# Mutating a minibinder against ribosomal protein bS16

The target was bacterial small ribosomal subunit protein bS16.

Target sequence: MIKLRLRRMGKKRQPHYRIVAAEARWPRDGRFIEVIGYYNPRTDPYTLEVNVERARWWLEHGAQPTDTVRALLVRAGVLPPRQQNEAKRETAETAQPEA

Starting binder sequence: SEEELEERAEELRDDIEYWLKDPILDKYRESIQEKYEEVVEKYGVEEEGTIEETLKNMDYEAASEFFDHVMALVALARFEKADQ

Here is the predicted structure of the unmutated complex.
Amino acid sequence: MIKLRLRRMGKKRQPHYRIVAAEARWPRDGRFIEVIGYYNPRTDPYTLEVNVERARWWLEHGAQPTDTVRALLVRAGVLPPRQQNEAKRETAETAQPEA
Amino acid sequence: SEEELEERAEELRDDIEYWLKDPILDKYRESIQEKYEEVVEKYGVEEEGTIEETLKNMDYEAASEFFDHVMALVALARFEKADQ
């Protein structure tokens, strides 16, 4: 199972993170498949950069974000909020029937 | 290896400690305490007084789960501040 999760960067006491696609069984901060973004919660305002095309591709292919990454992807506009997503998903499914 | 997992666990514990000391999480202390208690029970972590002192007893799996919760709260706090 592929996860979208944070990978630790930076010196001690200076954490910042890459957002990566990686196998769930791989150790966090070890091997990864692809970098899809960058998150620095230490800056004010925080820094968030997301490769929307790659993030969306992974999500469409079954990758599961951690709760943190899900919140970041909602903030970046890649995912709708769950409540808003349910309303829009229902409308989209009605408008696009199976062939 | 087990040595590699312990090195990564130490990094997770250090990051958890870093964020727990940040006042940005002050409004989330109840949520942090609840998750801490859940992790301690789930993984059989030996407590040593404070959450911070107990961190050294969290193995990779325990530290990883607690880290994920702490980071979700950091994100929420940063979003709220940016929206002010």
């Amino acid at each position: 199972m592929i996860k979208l999760r944070l990978r630790r960067m930076g010196k001690k006491r200076q954490p910042h993170y890459r957002i990566v696609a990686a196998e769930a069984r791989w150790p966090r901060d070890g091997r990864f498949i692809e970098v899809i973004g960058y998150y620095n919660p230490r800056t004010d305002p925080y820094t968030l950069e997301v490769n929307v095309e790659r993030a969306r591709w992974w999500l469409e292919h079954g990758a599961q974000p951690t709760d943190t990454v899900r919140a970041l992807l909602v903030r970046a506009g890649v995912l709708p909020p769950r409540q808003q997503n349910e309303a829009k998903r229902e409308t989209a499914e009605t408008a696009q029937p199976e062939a | 290896s087990e040595e590699e997992l312990e090195e990564r666990a130490e990094e997770l514990r250090d990051d958890i400690e870093y964020w727990l000391k940040d006042p940005i999480l002050d409004k989330y202390r109840e949520s942090i305490q609840e998750k801490y208690e859940e992790v301690v029970e789930k993984y059989g972590v030996e407590e040593e007084g404070t959450i911070e002192e107990t961190l050294k007893n969290m193995d990779y799996e325990a530290a990883s789960e607690f880290f994920d919760h702490v980071m979700a709260l950091v994100a929420l706090a940063r979003f709220e501040k940016a929206d002010q």

Nothing was measured at the bench: every structure and outcome here was a computational prediction.

## A to L at position 75

The mutant with A to L at position 75 was predicted to bind far less avidly than the parent sequence. On binder helix 4, alanine had only grazed target Y39 and L72. Leucine pressed against both and against target T68, but binder M71 lost target L6, and binder A72 lost its backbone hydrogen bond to T68. The extra bulk probably kept the helix from seating.

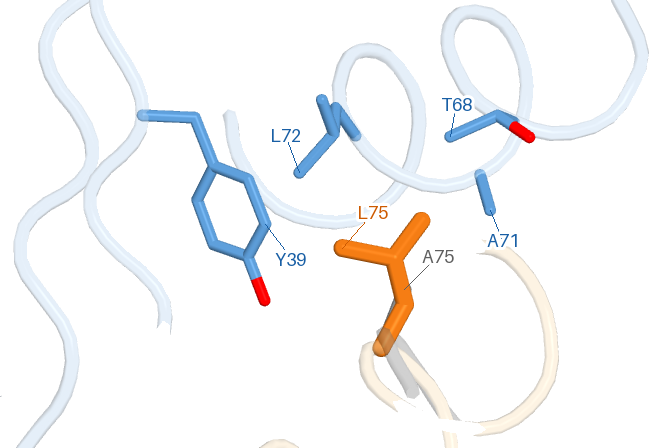
A to L at position 75, with the old side chain gray, the new one orange, and target Y39, T68, A71 and L72 blue. Throughout, dashed lines are the polar contacts of just the one model drawn; a bond that most other predictions lack is treated as absent in the text.

## D to P at position 83

With D to P at position 83, modelled binding dropped. The aspartate, at the end of helix 4, had formed a salt bridge with target R75, which proline hardly reached. Losing that charge pair was the likely cost.

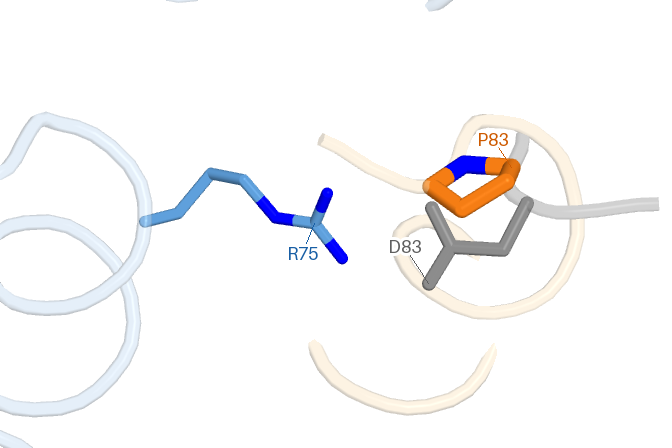
D to P at position 83, beside target R75.

## D to Y at position 14 and D to E at position 83

The computed effect of D to Y at position 14 with D to E at position 83 was unfavorable. Glutamate kept the bridge to target R75, and the tyrosine on helix 1 lay against target K12 and R13. However, binder Y18 lost target R13 and P15, and binder W19 also lost P15. The new ring may have displaced its neighbors, though neither mutation was tested alone.

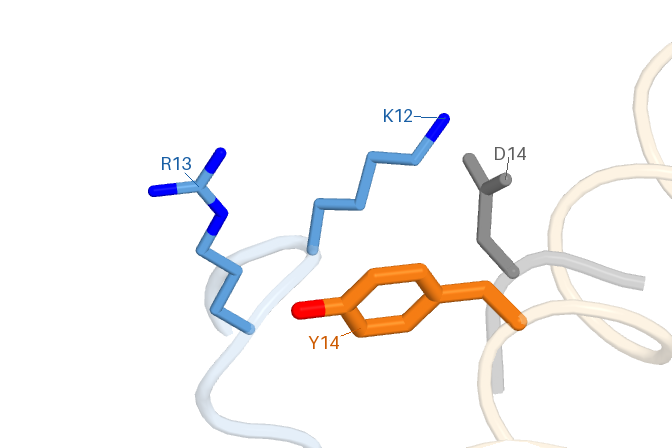
D to Y at position 14, with target K12 and R13.

## F to V at position 79

In the prediction, F to V at position 79 appeared to compromise binding severely. The ring on helix 4 had nestled among target Y46, A71, L72 and R75. Valine only brushed Y46 and R75, and was presumably too short to fill this largely nonpolar site.

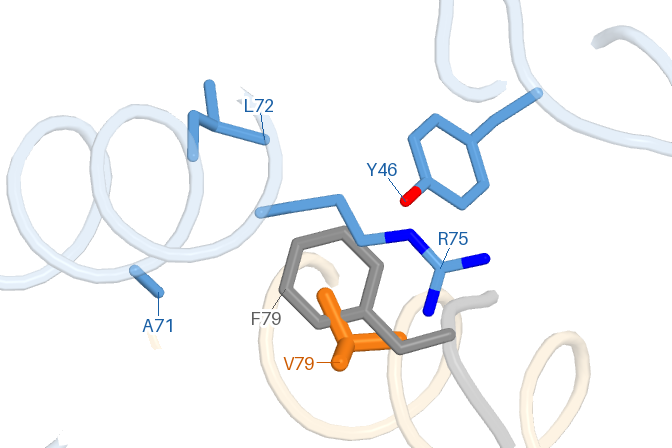
F to V at position 79, among target Y46, A71, L72 and R75.

## F to Q at position 79

Mutating F to Q at position 79 left predicted binding greatly diminished. The model could not place this mutant reliably, so its contacts could not be interpreted. Like valine, glutamine probably lacked the broad hydrophobic surface that suited the site.

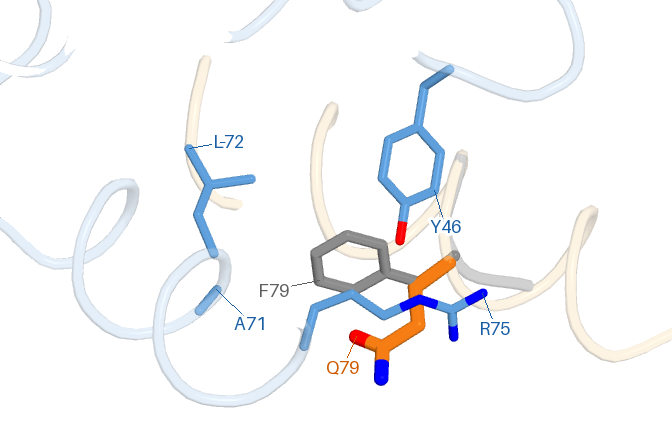
F to Q at position 79, with target Y46, A71, L72 and R75.

## V to R at position 74

Binding was computed for V to R at position 74, and the mutation helped. Valine on helix 4 had scarcely reached target Y39 and P41, whereas arginine hydrogen-bonded to the P41 backbone, a plausible benefit of its length. Binder E11 also gained a salt bridge to target R8, and binder L76 met target A71, although some contacts went, including the bridge from binder K81 to target D44. This mutant became the parent sequence.

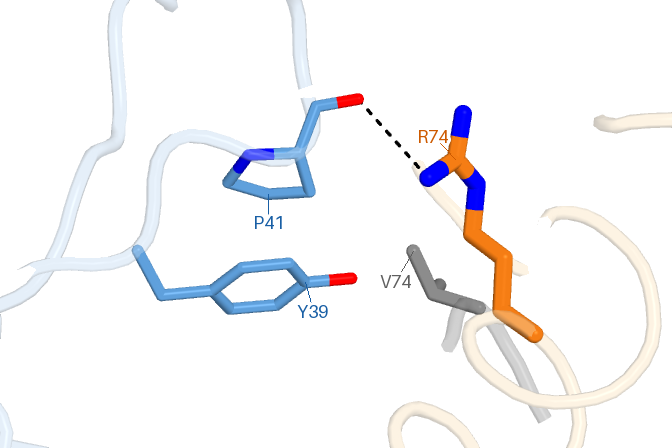
V to R at position 74, near target Y39 and P41.

## F to I at position 67 and D to N at position 68

The mutant combining F to I at position 67 with D to N at position 68 was expected to bind much more weakly than the parent sequence. On helix 4, isoleucine gave up the ring's contact with target Y17. Binder D68 had by now been hydrogen-bonding to target T66 and T68 and to the backbone of target D67 and T68, but asparagine kept only the bond from its own backbone to T68. Either loss could have been responsible.

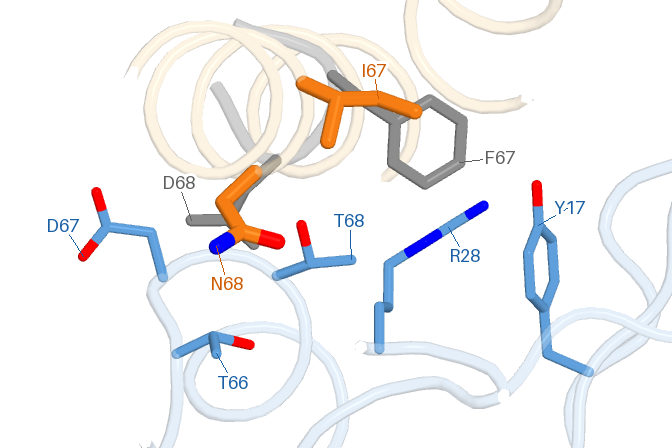
F to I at position 67 and D to N at position 68, with target Y17, R28, T66, D67 and T68.

## D to E at position 15

When D to E at position 15 was tried, predicted binding fell. Glutamate on helix 1 kept the salt bridge to target R8 and added a hydrogen bond to target Y17, while binder E11 stopped packing against that arginine. The contacts did not readily explain the decline.

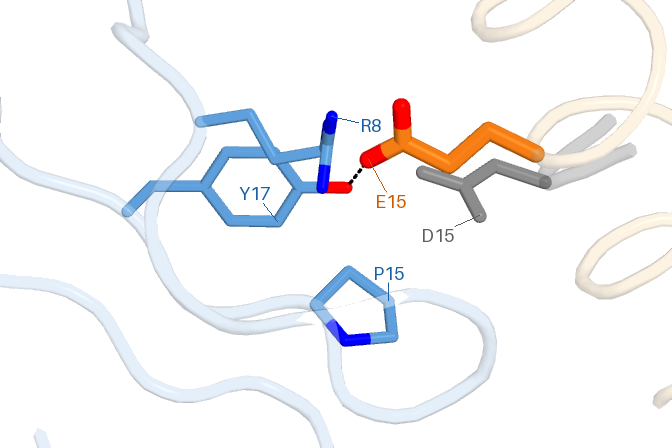
D to E at position 15, with target R8, P15 and Y17.

## E to F at position 11

The modelled effect of E to F at position 11 was unfavorable for binding. The ring on helix 1 still leaned on target R8 but could not replace glutamate's salt bridge. That loss may have outweighed any relief from repulsion by target D29, although the contacts of binder D68 also rearranged.

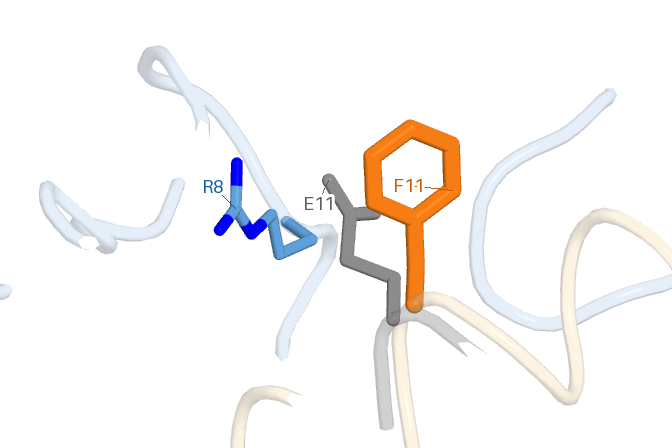
E to F at position 11, beside target R8.

## A to S at position 72

By the model's estimate, A to S at position 72 appeared neutral. Both residues on helix 4 sat against target D67 and T68 and made the same backbone hydrogen bond to T68. The hydroxyl seemed to add nothing, and alanine stayed.

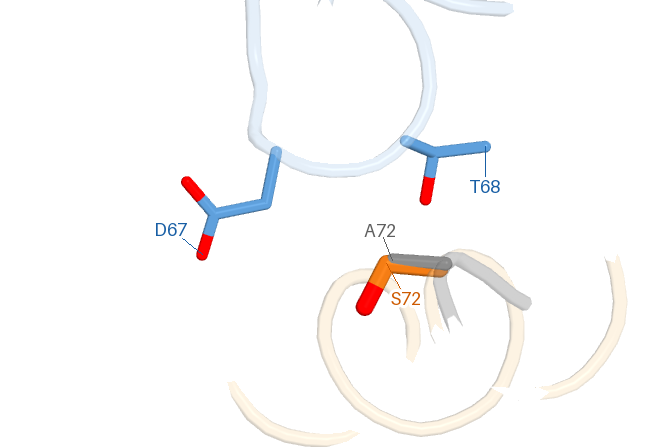
A to S at position 72, against target D67 and T68.

## W to F at position 19

Mutating W to F at position 19 enhanced predicted binding. Both rings on helix 1 rested against target P15, P41 and R42, so the contacts offered no clear reason. Perhaps the smaller ring fitted more easily by the prolines. The mutation was carried forward.

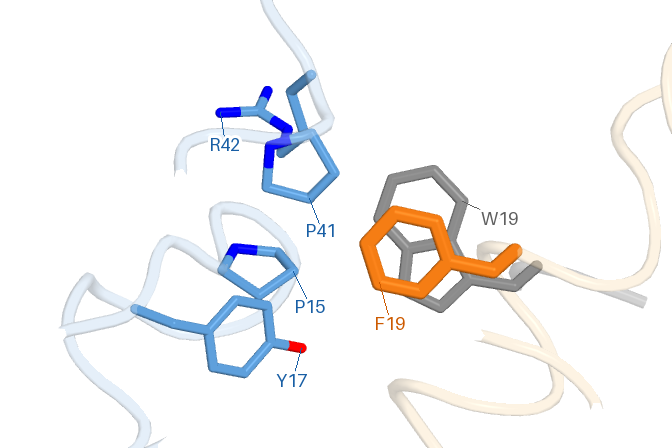
W to F at position 19, with target P15, Y17, P41 and R42.

## S to D at position 64 and R to N at position 78

Evaluated together, S to D at position 64 and R to N at position 78 helped modelled binding. On helix 4, serine had lacked a stable partner, whereas aspartate formed a salt bridge with target R28. Asparagine kept arginine's contacts with target Y46 and the P41 backbone, and traded a hydrogen bond to the target T43 backbone for one to target Y39. Binder Y18 also settled against target R13 and P15. The credit could not be divided, and both mutations entered the parent sequence.

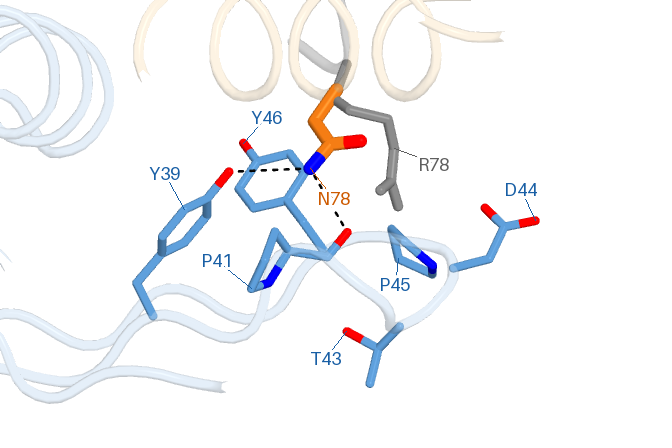
R to N at position 78, with target Y39, P41, T43 and Y46.

## L to W at position 12

The mutant with L to W at position 12 was predicted to bind far less tightly than the parent sequence. Leucine on helix 1 had only skimmed target R28, while tryptophan lay against it and hydrogen-bonded to target D29. Meanwhile binder D15, Y18 and M71 lost contacts with target Y17, R13 and L6, respectively, suggesting that the large ring disturbed the wider fit.

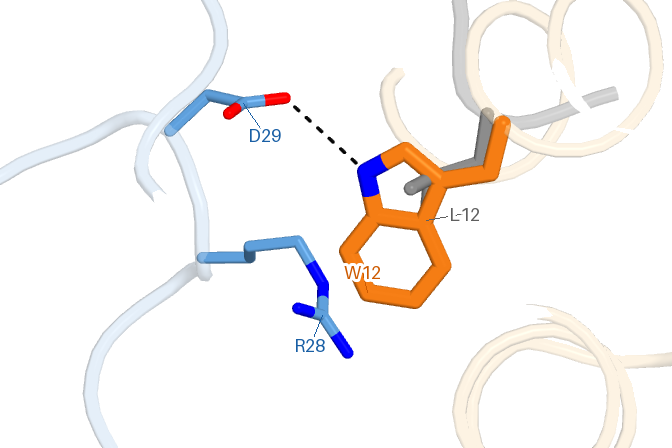
L to W at position 12, near target R28 and D29.

## D to S at position 15

With D to S at position 15, computed binding dropped. Aspartate in this parent sequence made a salt bridge to target R8 and a hydrogen bond to target Y17. Serine hydrogen-bonded to both, and binder D14 took over the bridge. Since glutamate had also fared worse, both charge and length probably mattered here.

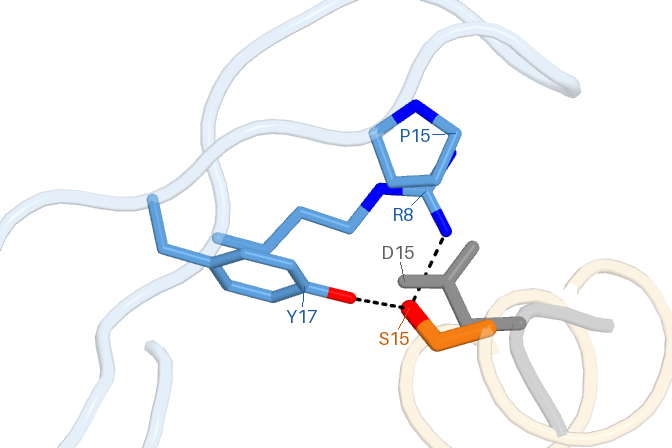
D to S at position 15, with target R8, P15 and Y17.

## R to E at position 8

The predicted effect of R to E at position 8 was neutral. Glutamate on binder helix 1 still touched target P27, but lost arginine's hydrogen bond to the target D29 backbone and lay against that like-charged residue. Renewed packing between binder E11 and target R8 may have compensated. The mutation was not kept.

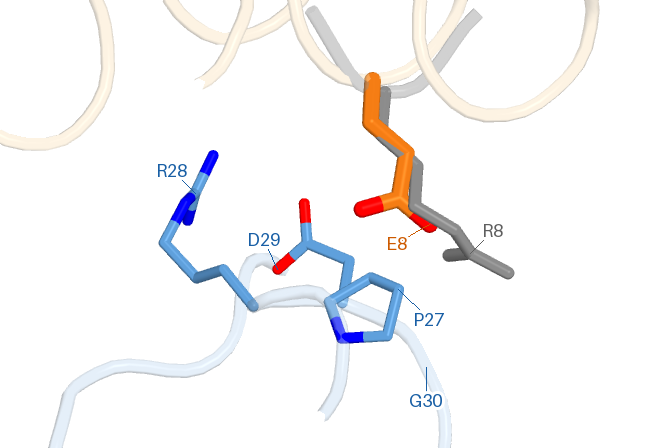
R to E at position 8, alongside target P27, R28, D29 and G30.

## K to N at position 81

In the model, K to N at position 81 appeared to leave binding about the same. Lysine on helix 4 had regained its salt bridge to target D44, and asparagine found no lasting partner. That bridge was apparently worth little, though lysine was retained.

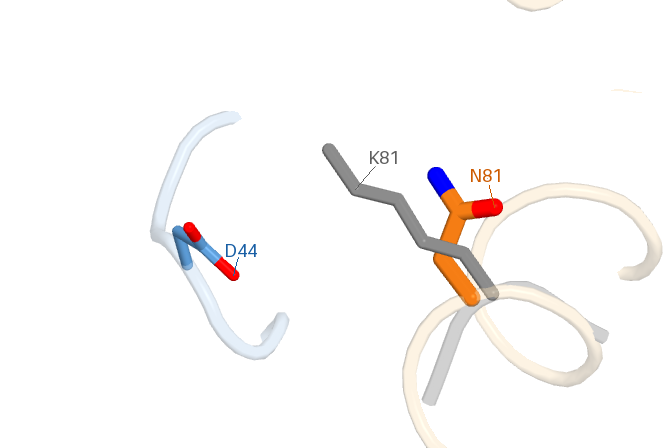
K to N at position 81, near target D44.

## F to D at position 19 and D to R at position 68

Mutating F to D at position 19 together with D to R at position 68 diminished predicted binding. Binder D19 exchanged the ring's packing against target P15, Y17 and P41 for a salt bridge to target R42. Binder R68 lost the hydrogen bonds to target T66 through T68, touched target E98 and A99, and approached the positive target R28. The binder also shifted on the target, so no single cause could be assigned.

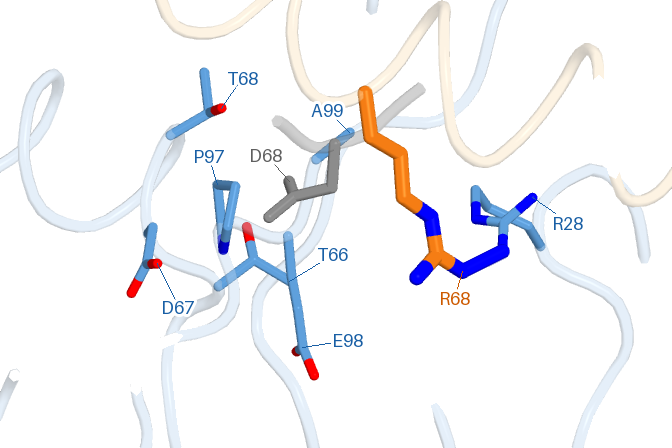
D to R at position 68, with target R28, T66 through T68, and P97 through A99.

## D to L at position 68

Binding was computed for D to L at position 68, and the mutation hurt badly. Leucine rested against target R28, and the hydrogen bonds to target T66, D67 and T68 disappeared. Binder F19, M71 and A72 also lost contacts. This single mutation suggested that the aspartate's polar network helped hold the surrounding interface in place.

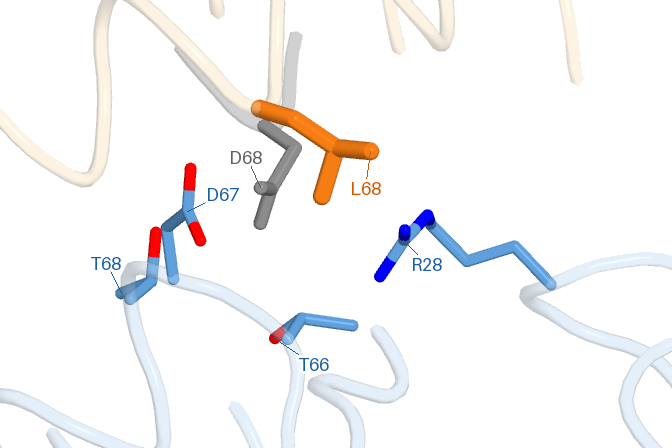
D to L at position 68, with target R28, T66, D67 and T68.

## The resulting design

The best design carried W to F at position 19, S to D at position 64, V to R at position 74 and R to N at position 78. It was predicted to bind far better than the starting sequence, and its interface was modelled with confidence.

Final binder sequence: SEEELEERAEELRDDIEYFLKDPILDKYRESIQEKYEEVVEKYGVEEEGTIEETLKNMDYEAADEFFDHVMALRALANFEKADQ

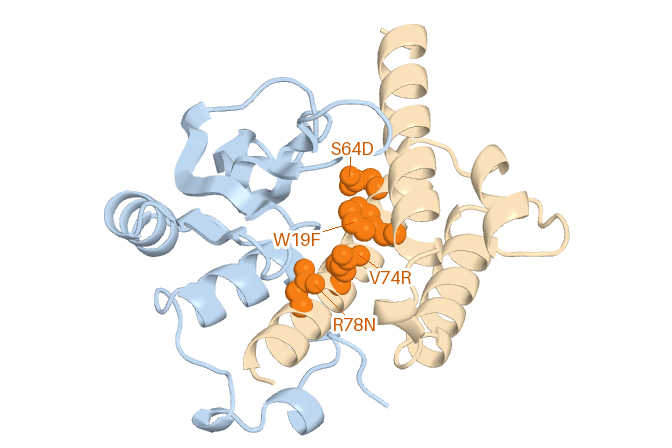
The whole final complex, with the target pale blue, the binder pale orange and the side chains that differ from the start as orange spheres.

## What bS16 wanted from a binder

On binder helix 4, the predictions favored phenylalanine at 79, among target Y46, A71, L72 and R75, and aspartate at 68, hydrogen-bonded to target T66 through T68. Arginine at 74 reached the target P41 backbone, and aspartate at 83 paired with target R75. Aspartate at 64 and asparagine at 78, facing target R28 and Y39 respectively, were favored as a pair. Binder F67 and M71 covered target Y17, though neither was tested alone.

On helix 1, the predictions preferred glutamate at 11, aspartate at 15 beside target R8, and phenylalanine over tryptophan at 19, against target P15 and P41. Binder positions 8, 72 and 81 each tolerated the one substitution tried.

The changes to avoid, on these predictions, were removing the ring at 79, replacing the acidic residues at 11, 15, 68 or 83, and adding bulk at 12 or 75, where larger side chains gained local contacts while others were lost across the interface.